The target was a DNA-binding XRE family transcriptional regulator from an unclassified Frondihabitans, or possibly one domain of it: MTATNEPNLDALRGATVSLRVARGLSVDDLHTRSGIARSMLFRIENGSATGSLVTWFRIAQALEVPLSDLVQHLESPR

The starting binder was an antibody Fv, with its heavy and light chains each numbered sequentially: VH: EVQLVQSGAEVKKPGESLKISCKGSGYISTWALIGWVRQMPGKGLEWMGIILIGKSIPRYSPSFQGQVTISADKSISTAYLQWSSLKASDTAMYYCARLEELPEMLVFTIWGQGTMVTVSS VL: DIQMTQSPSTLSASVGDRVTITCRASQSIGDNLAWYQQRPGKAPKLLIYKASILESGVPSRFSGSGSGTEFTLTISSLQPDDFATYYCQHYDGSNPLITFGQGTKVEIK

Computed backbone of the complex, before any changes:
């Protein structure tokens, strides 16, 4: 199975963490901005949860980018 | 593979401006985080700040906020560290490094060779 | 700010010695600690991340342990290339600041 046949969740997660880090936000800050439980944000960032489309939309809003900026990474090669 | 290549050593006088560069060789990234690290002679490593190259979003260590400018040009995969007015205390080695997520942690995985900046009157 | 304090600041050792370096965090950081090696005149190099995981290509004589506030880097049998300065570093999602320890210099005895 090639990387183009499976979504690259690691790249999505990595881009999300990179952007949060660049903006100087803690996971608690992201929780406050997004309304997503801290435990869910930790699980999304560490890969133990995938997250729903609504969850990702709220994450993108909290990070002040369009959702498309994050989800494009699902198509990144591994 | 990514390499970080820094601009050459600089000898400057107090009050002069300076901009040093860190270029990703063979690398095109919208989402790369590049950090700048200072090492004064005989001293340890000090994180100065990071920048998200593709968005040109810099973030500074509190100790360096207002002391330097970090910027980027994503079209050439290059990050910059800039002083408007150098001081003798800015004499140091300056490293750039890529901050990457390895499984479950963020670390500096790739380091530039360093740029020695000497500021003397 | 979270502070990372290394001990000792300097140690003298001979080739073949077992060397242990300690890093203490001012508050719990779980296992979110990395170790770097810096040889004289060279850029730092990642050795260990997540307290105990060796980076690819790092010799097995290097090991890391610890969690919470106290961490150790161990070199089981010191080699000539291991005379260097070692730094611990912390960064994770709970602590947005990037913090280095002040370093431990391993010198030839």
């Amino acid at each position: 199975m090639t990387a183009t046949n499976e979504p690259n969740l690691d790249a999505l997660r990595g881009a999300t963490v990179s952007l949060r880090v660049a903006r100087g936000l803690s996971v608690d800050d992201l929780h406050t901005r997004s309304g997503i439980a801290r435990s869910m944000l930790f699980r999304i960032e560490n890969g133990s949860a995938t997250g729903s489309l609504v969850t990702w939309f709220r994450i993108a809003q909290a990070l002040e980018v369009p959702l498309s900026d994050l989800v494009q990474h699902l198509e990144s090669p591994r | 593979e990514v390499q970080l290549v820094q601009s050459g050593a600089e000898v400057k006088k107090p009050g002069e401006s300076l901009k040093i560069s860190c270029k990703g060789s063979g690398y095109i990234s919208t989402w790369a985080l590049i950090g700048w690290v200072r090492q004064m002679p005989g001293k340890g490593l000090e994180w100065m700040g990071i920048i998200l190259i593709g968005k040109s979003i810099p973030r500074y260590s509190p100790s360096f906020q207002g002391q330097v400018t970090i910027s980027a040009d994503k079209s050439i995969s290059t990050a910059y560290l800039q002083w408007s007015s150098l001081k003798a205390s800015d004499t140091a080695m300056y490293y750039c490094a890529r901050l990457e997520e390895l499984p479950e942690m963020l670390v500096f995985t790739i380091w530039g060779q360093g740029t020695m900046v000497t500021v003397s009157s | 700010d979270i502070q990372m304090t290394q001990s000792p600041s300097t140690l003298s050792a001979s080739v073949g010695d077992r060397v242990t370096i300690t890093c203490r965090a001012s508050q719990s950081i779980g296992d979110n600690l990395a170790w770097y090696q810096q040889r004289p005149g060279k850029a730092p190099k990642l050795l260990i991340y997540k307290a105990s995981i060796l980076e690819s290509g790092v010799p097995s004589r290097f090991s890391g342990s610890g969690s919470g506030t106290e961490f150790t880097l161990t070199i089981s049998s010191l080699q000539p290339d291991d005379f260097a300065t070692y730094y611990c570093q912390h960064y994770d999602g709970s602590n947005p600041l990037i913090t280095f320890g002040q370093g431990t210099k391993v010198e030839i005895k």

The site lay mostly along the target helix running through A15, V17, S18, L19, V21 and A22, with the following loop and a neighbouring helix bearing D69 and H73. Heavy W31 lay across both helices, while heavy L33, I50, L52, I57 and L106 covered the patch around target V21 and A22. Heavy R59 hydrogen-bonded to the backbone of target V21, heavy K55 and E101 formed salt bridges with target D69 and R13, respectively, and light P96 rested on target S26. All structures and binding effects described here were computed, and none was measured.

The first design combined heavy L33F, I57T and L106Y, and was predicted to bind far worse than the start. The original side chains had together covered target V17, S18, V21 and A22. Two aromatic rings may have crowded that surface while threonine offered less hydrophobic cover, but the variant could not be placed reliably, and no edit could be singled out.

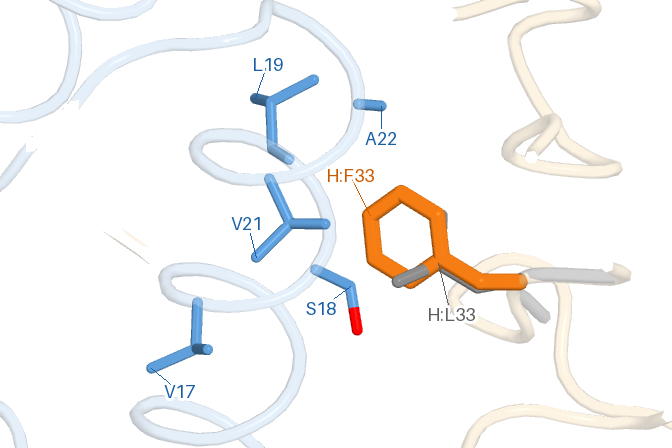
Heavy L33F overlaid on the earlier pose near target S18, V21 and A22, with the old side chain gray, the new one orange and target residues blue. Dashes in these pictures mark polar contacts in a single prediction; only those that persist from model to model count as bonds in the text.

With heavy L52H, predicted affinity fell. The leucine had lain against target L19 and A22, both nonpolar. A flatter, more polar histidine was plausibly a poorer partner for them, although the modelled complex was too uncertain to show its contacts.

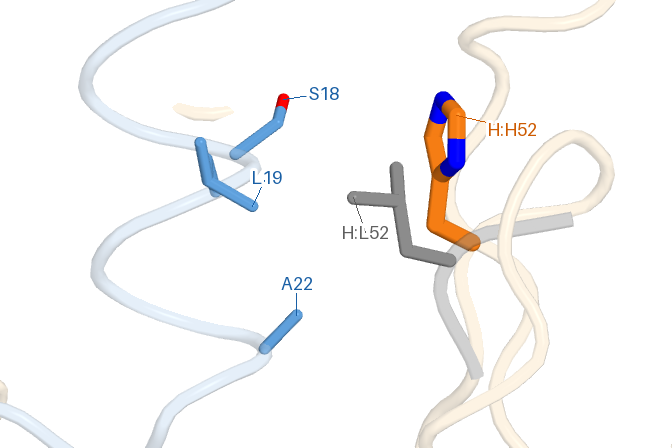
Heavy L52H overlaid on the earlier pose beside target S18, L19 and A22.

Heavy K55P and L99S, together with light G93P, came out about level in the prediction. Heavy position 55 gave up its salt bridge to target D69, heavy 99 lost a faint touch on target V21, and the light-chain proline only grazed target S26. Elsewhere, heavy E101 traded its bridge to target R13 for a hydrogen bond to S18. Gains and losses may have cancelled, and the start remained the working design.

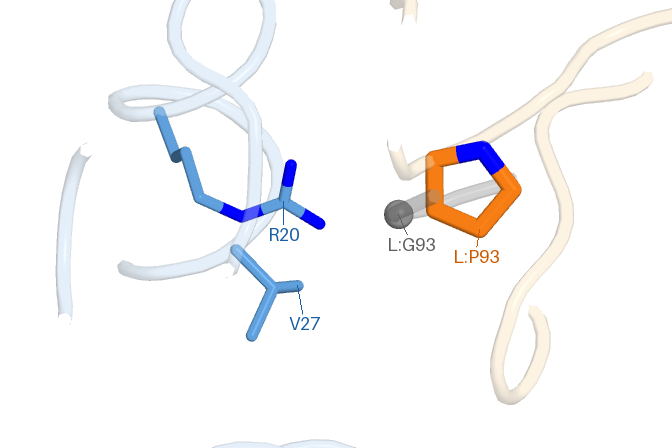
Light G93P with target R20 and V27.

Light G93D came out far ahead in the prediction and became the working design. The glycine had only brushed target R20, S26 and V27. Aspartate formed a salt bridge with R20, settled against S26 and hydrogen-bonded to the backbone of V27. Its short, negative side chain appeared well matched to a spot offering both a positive charge and a backbone partner. Heavy W31 also picked up contact with target L70.

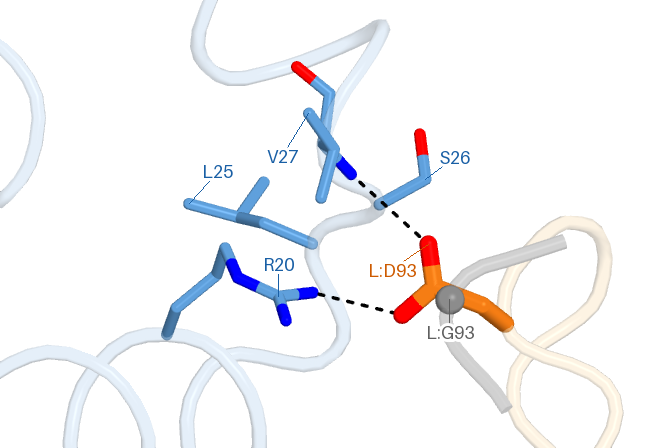
Light G93D near target R20, L25, S26 and V27, with the old binder overlaid on the new pose.

Predicted affinity fell sharply with heavy R59I. The arginine had reached the backbone of target V21 and lain against the end of that helix. Isoleucine is shorter and its side chain cannot donate a hydrogen bond, which probably accounted for the loss, though no dependable pose emerged to confirm it.

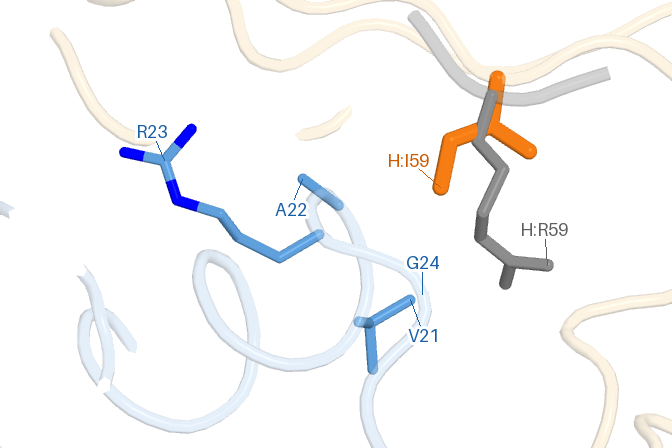
Heavy R59I beside target V21, A22, R23 and G24.

Heavy E101N was predicted to bind better and was carried forward. In the working design, the glutamate no longer bridged to target R13 and sat close to target E45, another negative charge. Asparagine kept the contact with target V17 while removing that charge, so relief of repulsion was the likely benefit. Nearby, heavy E104 gained packing against target N46.

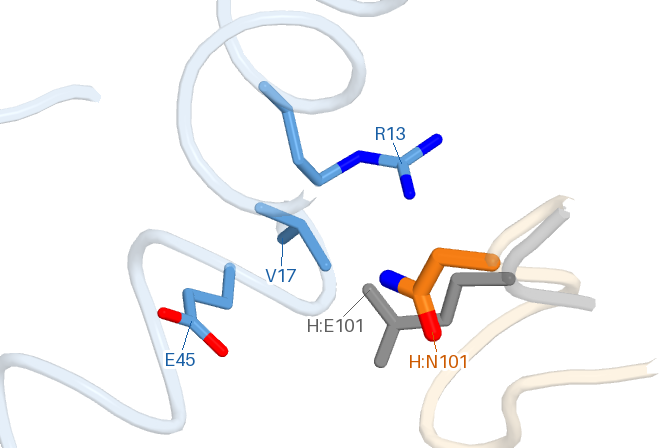
Heavy E101N with target R13, V17 and E45.

The design with light D93S came out behind in the prediction. Serine only skimmed target S26 and V27, losing both the salt bridge to R20 and the backbone hydrogen bond. A new contact between light P96 and target L25 did not make up the difference. Being small and polar was apparently not enough here without the charge and reach of aspartate.

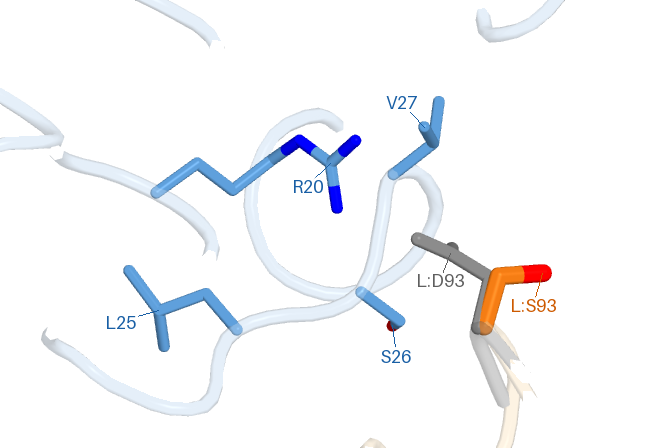
Light D93S beside target R20, L25, S26 and V27.

Heavy E104Q left predicted affinity essentially unchanged and was not kept. Glutamate had both hydrogen-bonded to target N46 and packed against it, whereas the similarly shaped glutamine kept only the packing. This suggested that neither the charge nor that hydrogen bond contributed much on balance.

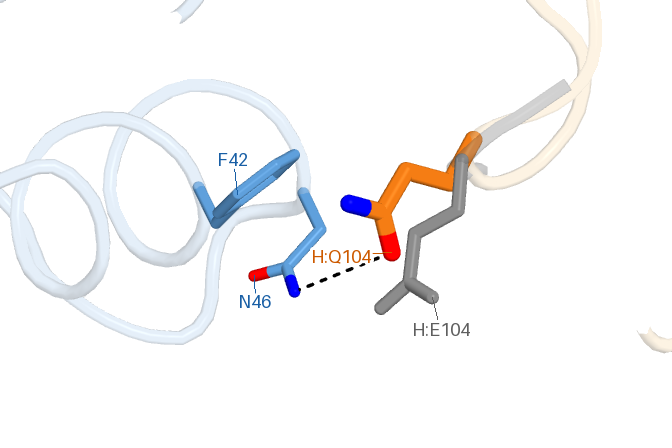
Heavy E104Q near target F42 and N46.

Light Y91G was predicted to bind worse. The tyrosine had rested on target V21, and glycine left nothing to cover that spot. The neighbouring light D93 and S94 found new backbone hydrogen bonds to the target, but heavy W31 lost its contacts with target D69 and L70, and heavy E104 its packing on N46. The ring may therefore have helped set the position of the whole binder.

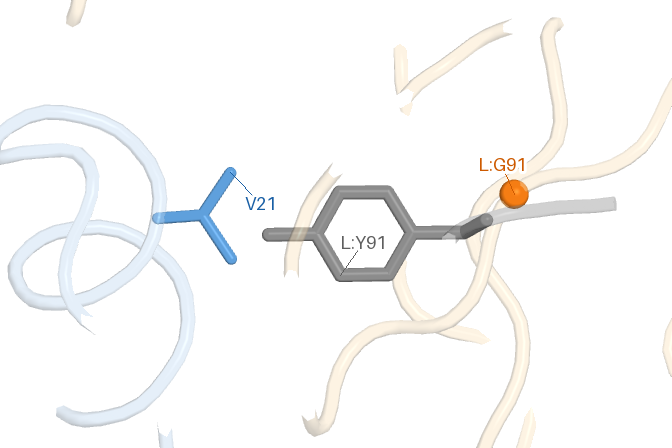
Light Y91G beside target V21.

The combination of heavy K55I, heavy L106F and light Y91M came out far behind in the prediction. The isoleucine lost the bridge to target D69 and only grazed L19. Local hydrophobic contact survived at the other positions, with the phenylalanine on target V17 and V21 and the methionine on V21. However, heavy R59 and W31 lost their hydrogen bonds to target V21 and S18, and light D93 slipped off S26. Repacking may have disturbed the surrounding fit, though the responsible edit was unclear.

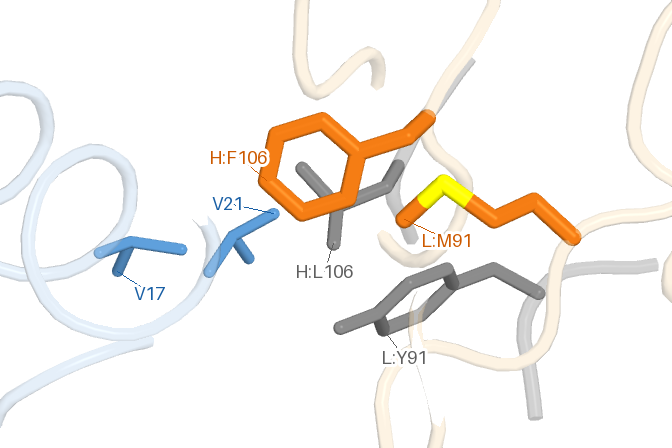
Heavy L106F and light Y91M with target V17 and V21.

Predicted affinity fell when heavy Y27F, L33P and E104I were made together. Neither residue at heavy 27 held a steady contact. The proline touched only target S18, where leucine had also covered V21 and A22, and the isoleucine lost contact with target N46. The hydrogen bonds from heavy R59 to target V21 and from heavy W31 to target H73 disappeared too. Thinner cover over the helix was one plausible cause among these changes.

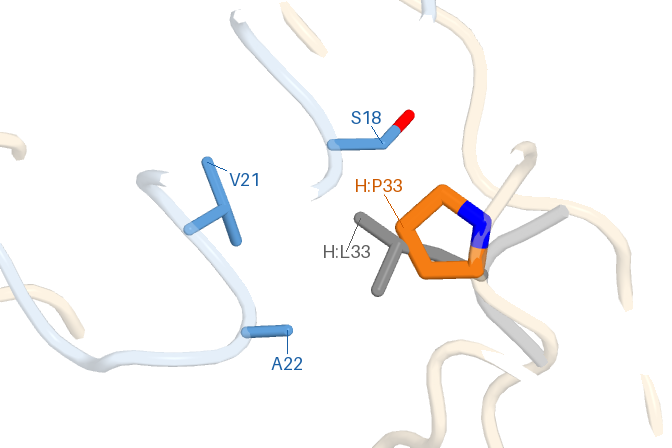
Heavy L33P beside target S18, V21 and A22.

Heavy S29D made no real difference in the prediction, so the working design stayed as it was. Serine had no lasting contact with the target, and aspartate only just reached target H73. The position seemed too peripheral for the added charge to matter.

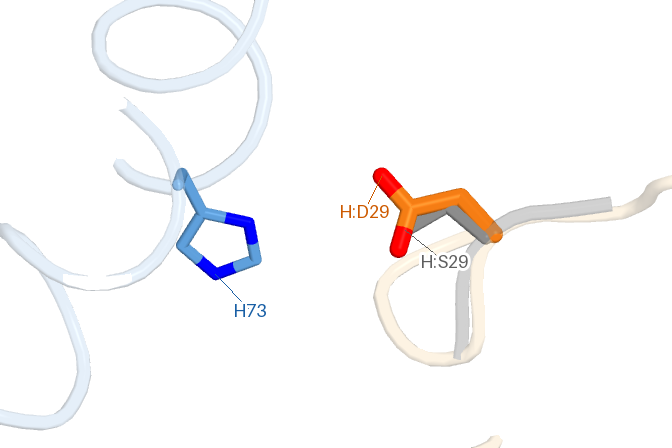
Heavy S29D near target H73.

A design carrying heavy W31L, L33H and R59L was predicted to bind much worse. The tryptophan had spanned target A15, L19, D69, L70 and H73, a breadth that leucine could hardly match. Histidine brought polarity to the patch around target V21 and A22, and leucine at heavy 59 could not replace arginine's hydrogen bond. Any of these could have hurt, and the complex was too uncertain to distinguish them.

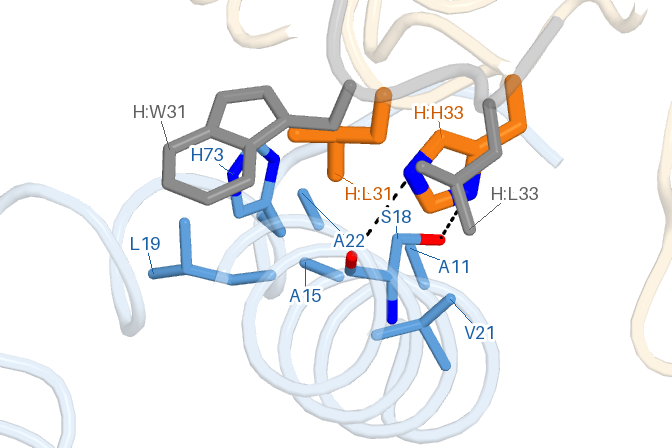
Heavy W31L and L33H with target A15, S18, L19, V21, A22 and H73.

With light Y91I, predicted affinity dropped steeply. Although hydrophobic, isoleucine did not maintain the tyrosine's contact with target V21. Heavy R59 also lost its hydrogen bond to that residue, and light D93 its packing on target S26. Taken with the glycine result, this suggested that the position needed tyrosine's shape and reach, and that a branched side chain might disturb its neighbours more than an empty space did.

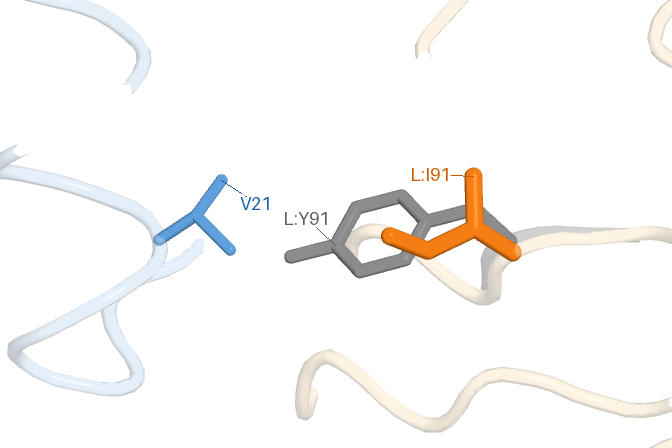
Light Y91I beside target V21.

Heavy L52M and R59I with light P96F finished far behind in the prediction, with no trustworthy pose. Heavy L52 had covered target L19 and A22, while heavy R59 and light P96 had both lain against target G24. Because heavy R59I had already caused a large predicted loss alone, the result said little about the methionine or phenylalanine.

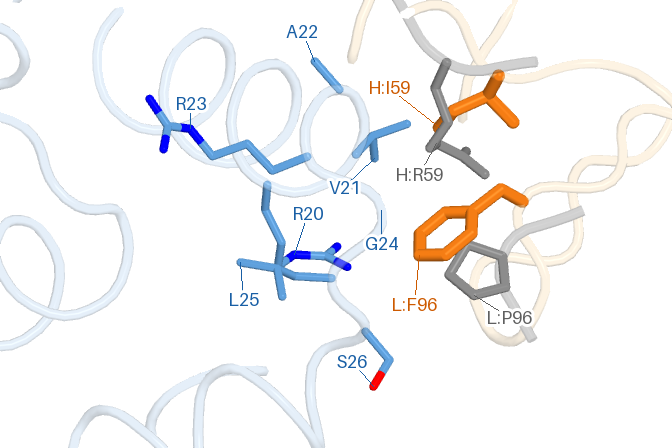
Light P96F and heavy R59I along target R20 to S26.

Heavy I28F, K55L and I57L together raised predicted affinity and were all carried forward. Leucine at heavy 57 kept the contact with target A22 and extended it to R23, whose long side chain offers some nonpolar surface. Leucine at heavy 55 gave up the bridge to target D69 and only brushed L19. Heavy 28 made no steady contact before or after, although its neighbour Y27 now met target P77. Heavy W31 lost its hydrogen bond to target H73. Broader packing may have outweighed the lost polar contacts, but no edit could be credited separately.

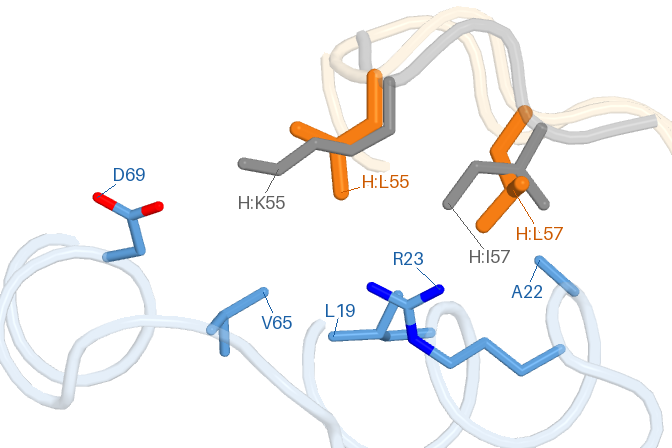
Heavy I57L and K55L near target L19, A22, R23, V65 and D69.

That design was the best overall. It carried light G93D and heavy I28F, K55L, I57L and E101N, had a confidently modelled interface, and was predicted to bind far better than the start: VH: EVQLVQSGAEVKKPGESLKISCKGSGYFSTWALIGWVRQMPGKGLEWMGIILIGLSLPRYSPSFQGQVTISADKSISTAYLQWSSLKASDTAMYYCARLENLPEMLVFTIWGQGTMVTVSS VL: DIQMTQSPSTLSASVGDRVTITCRASQSIGDNLAWYQQRPGKAPKLLIYKASILESGVPSRFSGSGSGTEFTLTISSLQPDDFATYYCQHYDDSNPLITFGQGTKVEIK

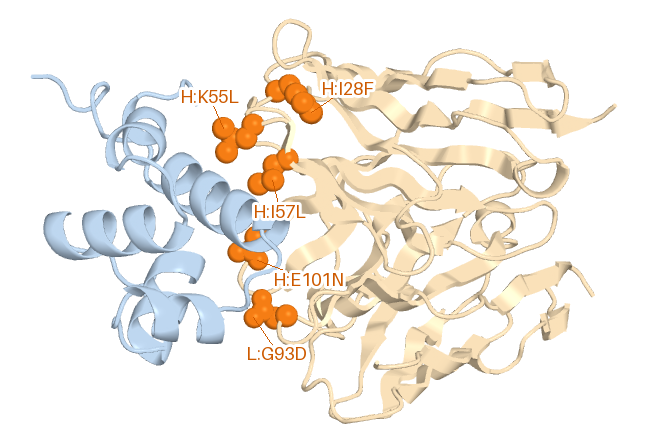
The whole final complex, with the target pale blue, the binder pale orange and side chains that differ from the start as orange spheres.

For this target, the predictions favored close hydrophobic cover of the helix around V21 and A22. Heavy L33, I50, L52, L57 and L106 supplied it with aliphatic side chains, light Y91 added a ring against target V21, and heavy W31 spanned the two helices. The evidence was most direct for heavy L52 and light Y91, since the others were changed only in groups or not at all.

Around that patch, the predictions favored aspartate at light 93 to meet target R20 and the V27 backbone, arginine at heavy 59 to reach the V21 backbone, and neutral asparagine at heavy 101 near target E45. The salt bridge from heavy 55 appeared dispensable, and heavy 29 and 104 tolerated the polar swaps tried. The changes to avoid were a negative charge beside target E45, histidine against target L19 and A22, removal of the ring at light 91, and any replacement that gave up the polar contacts of heavy R59 or light D93.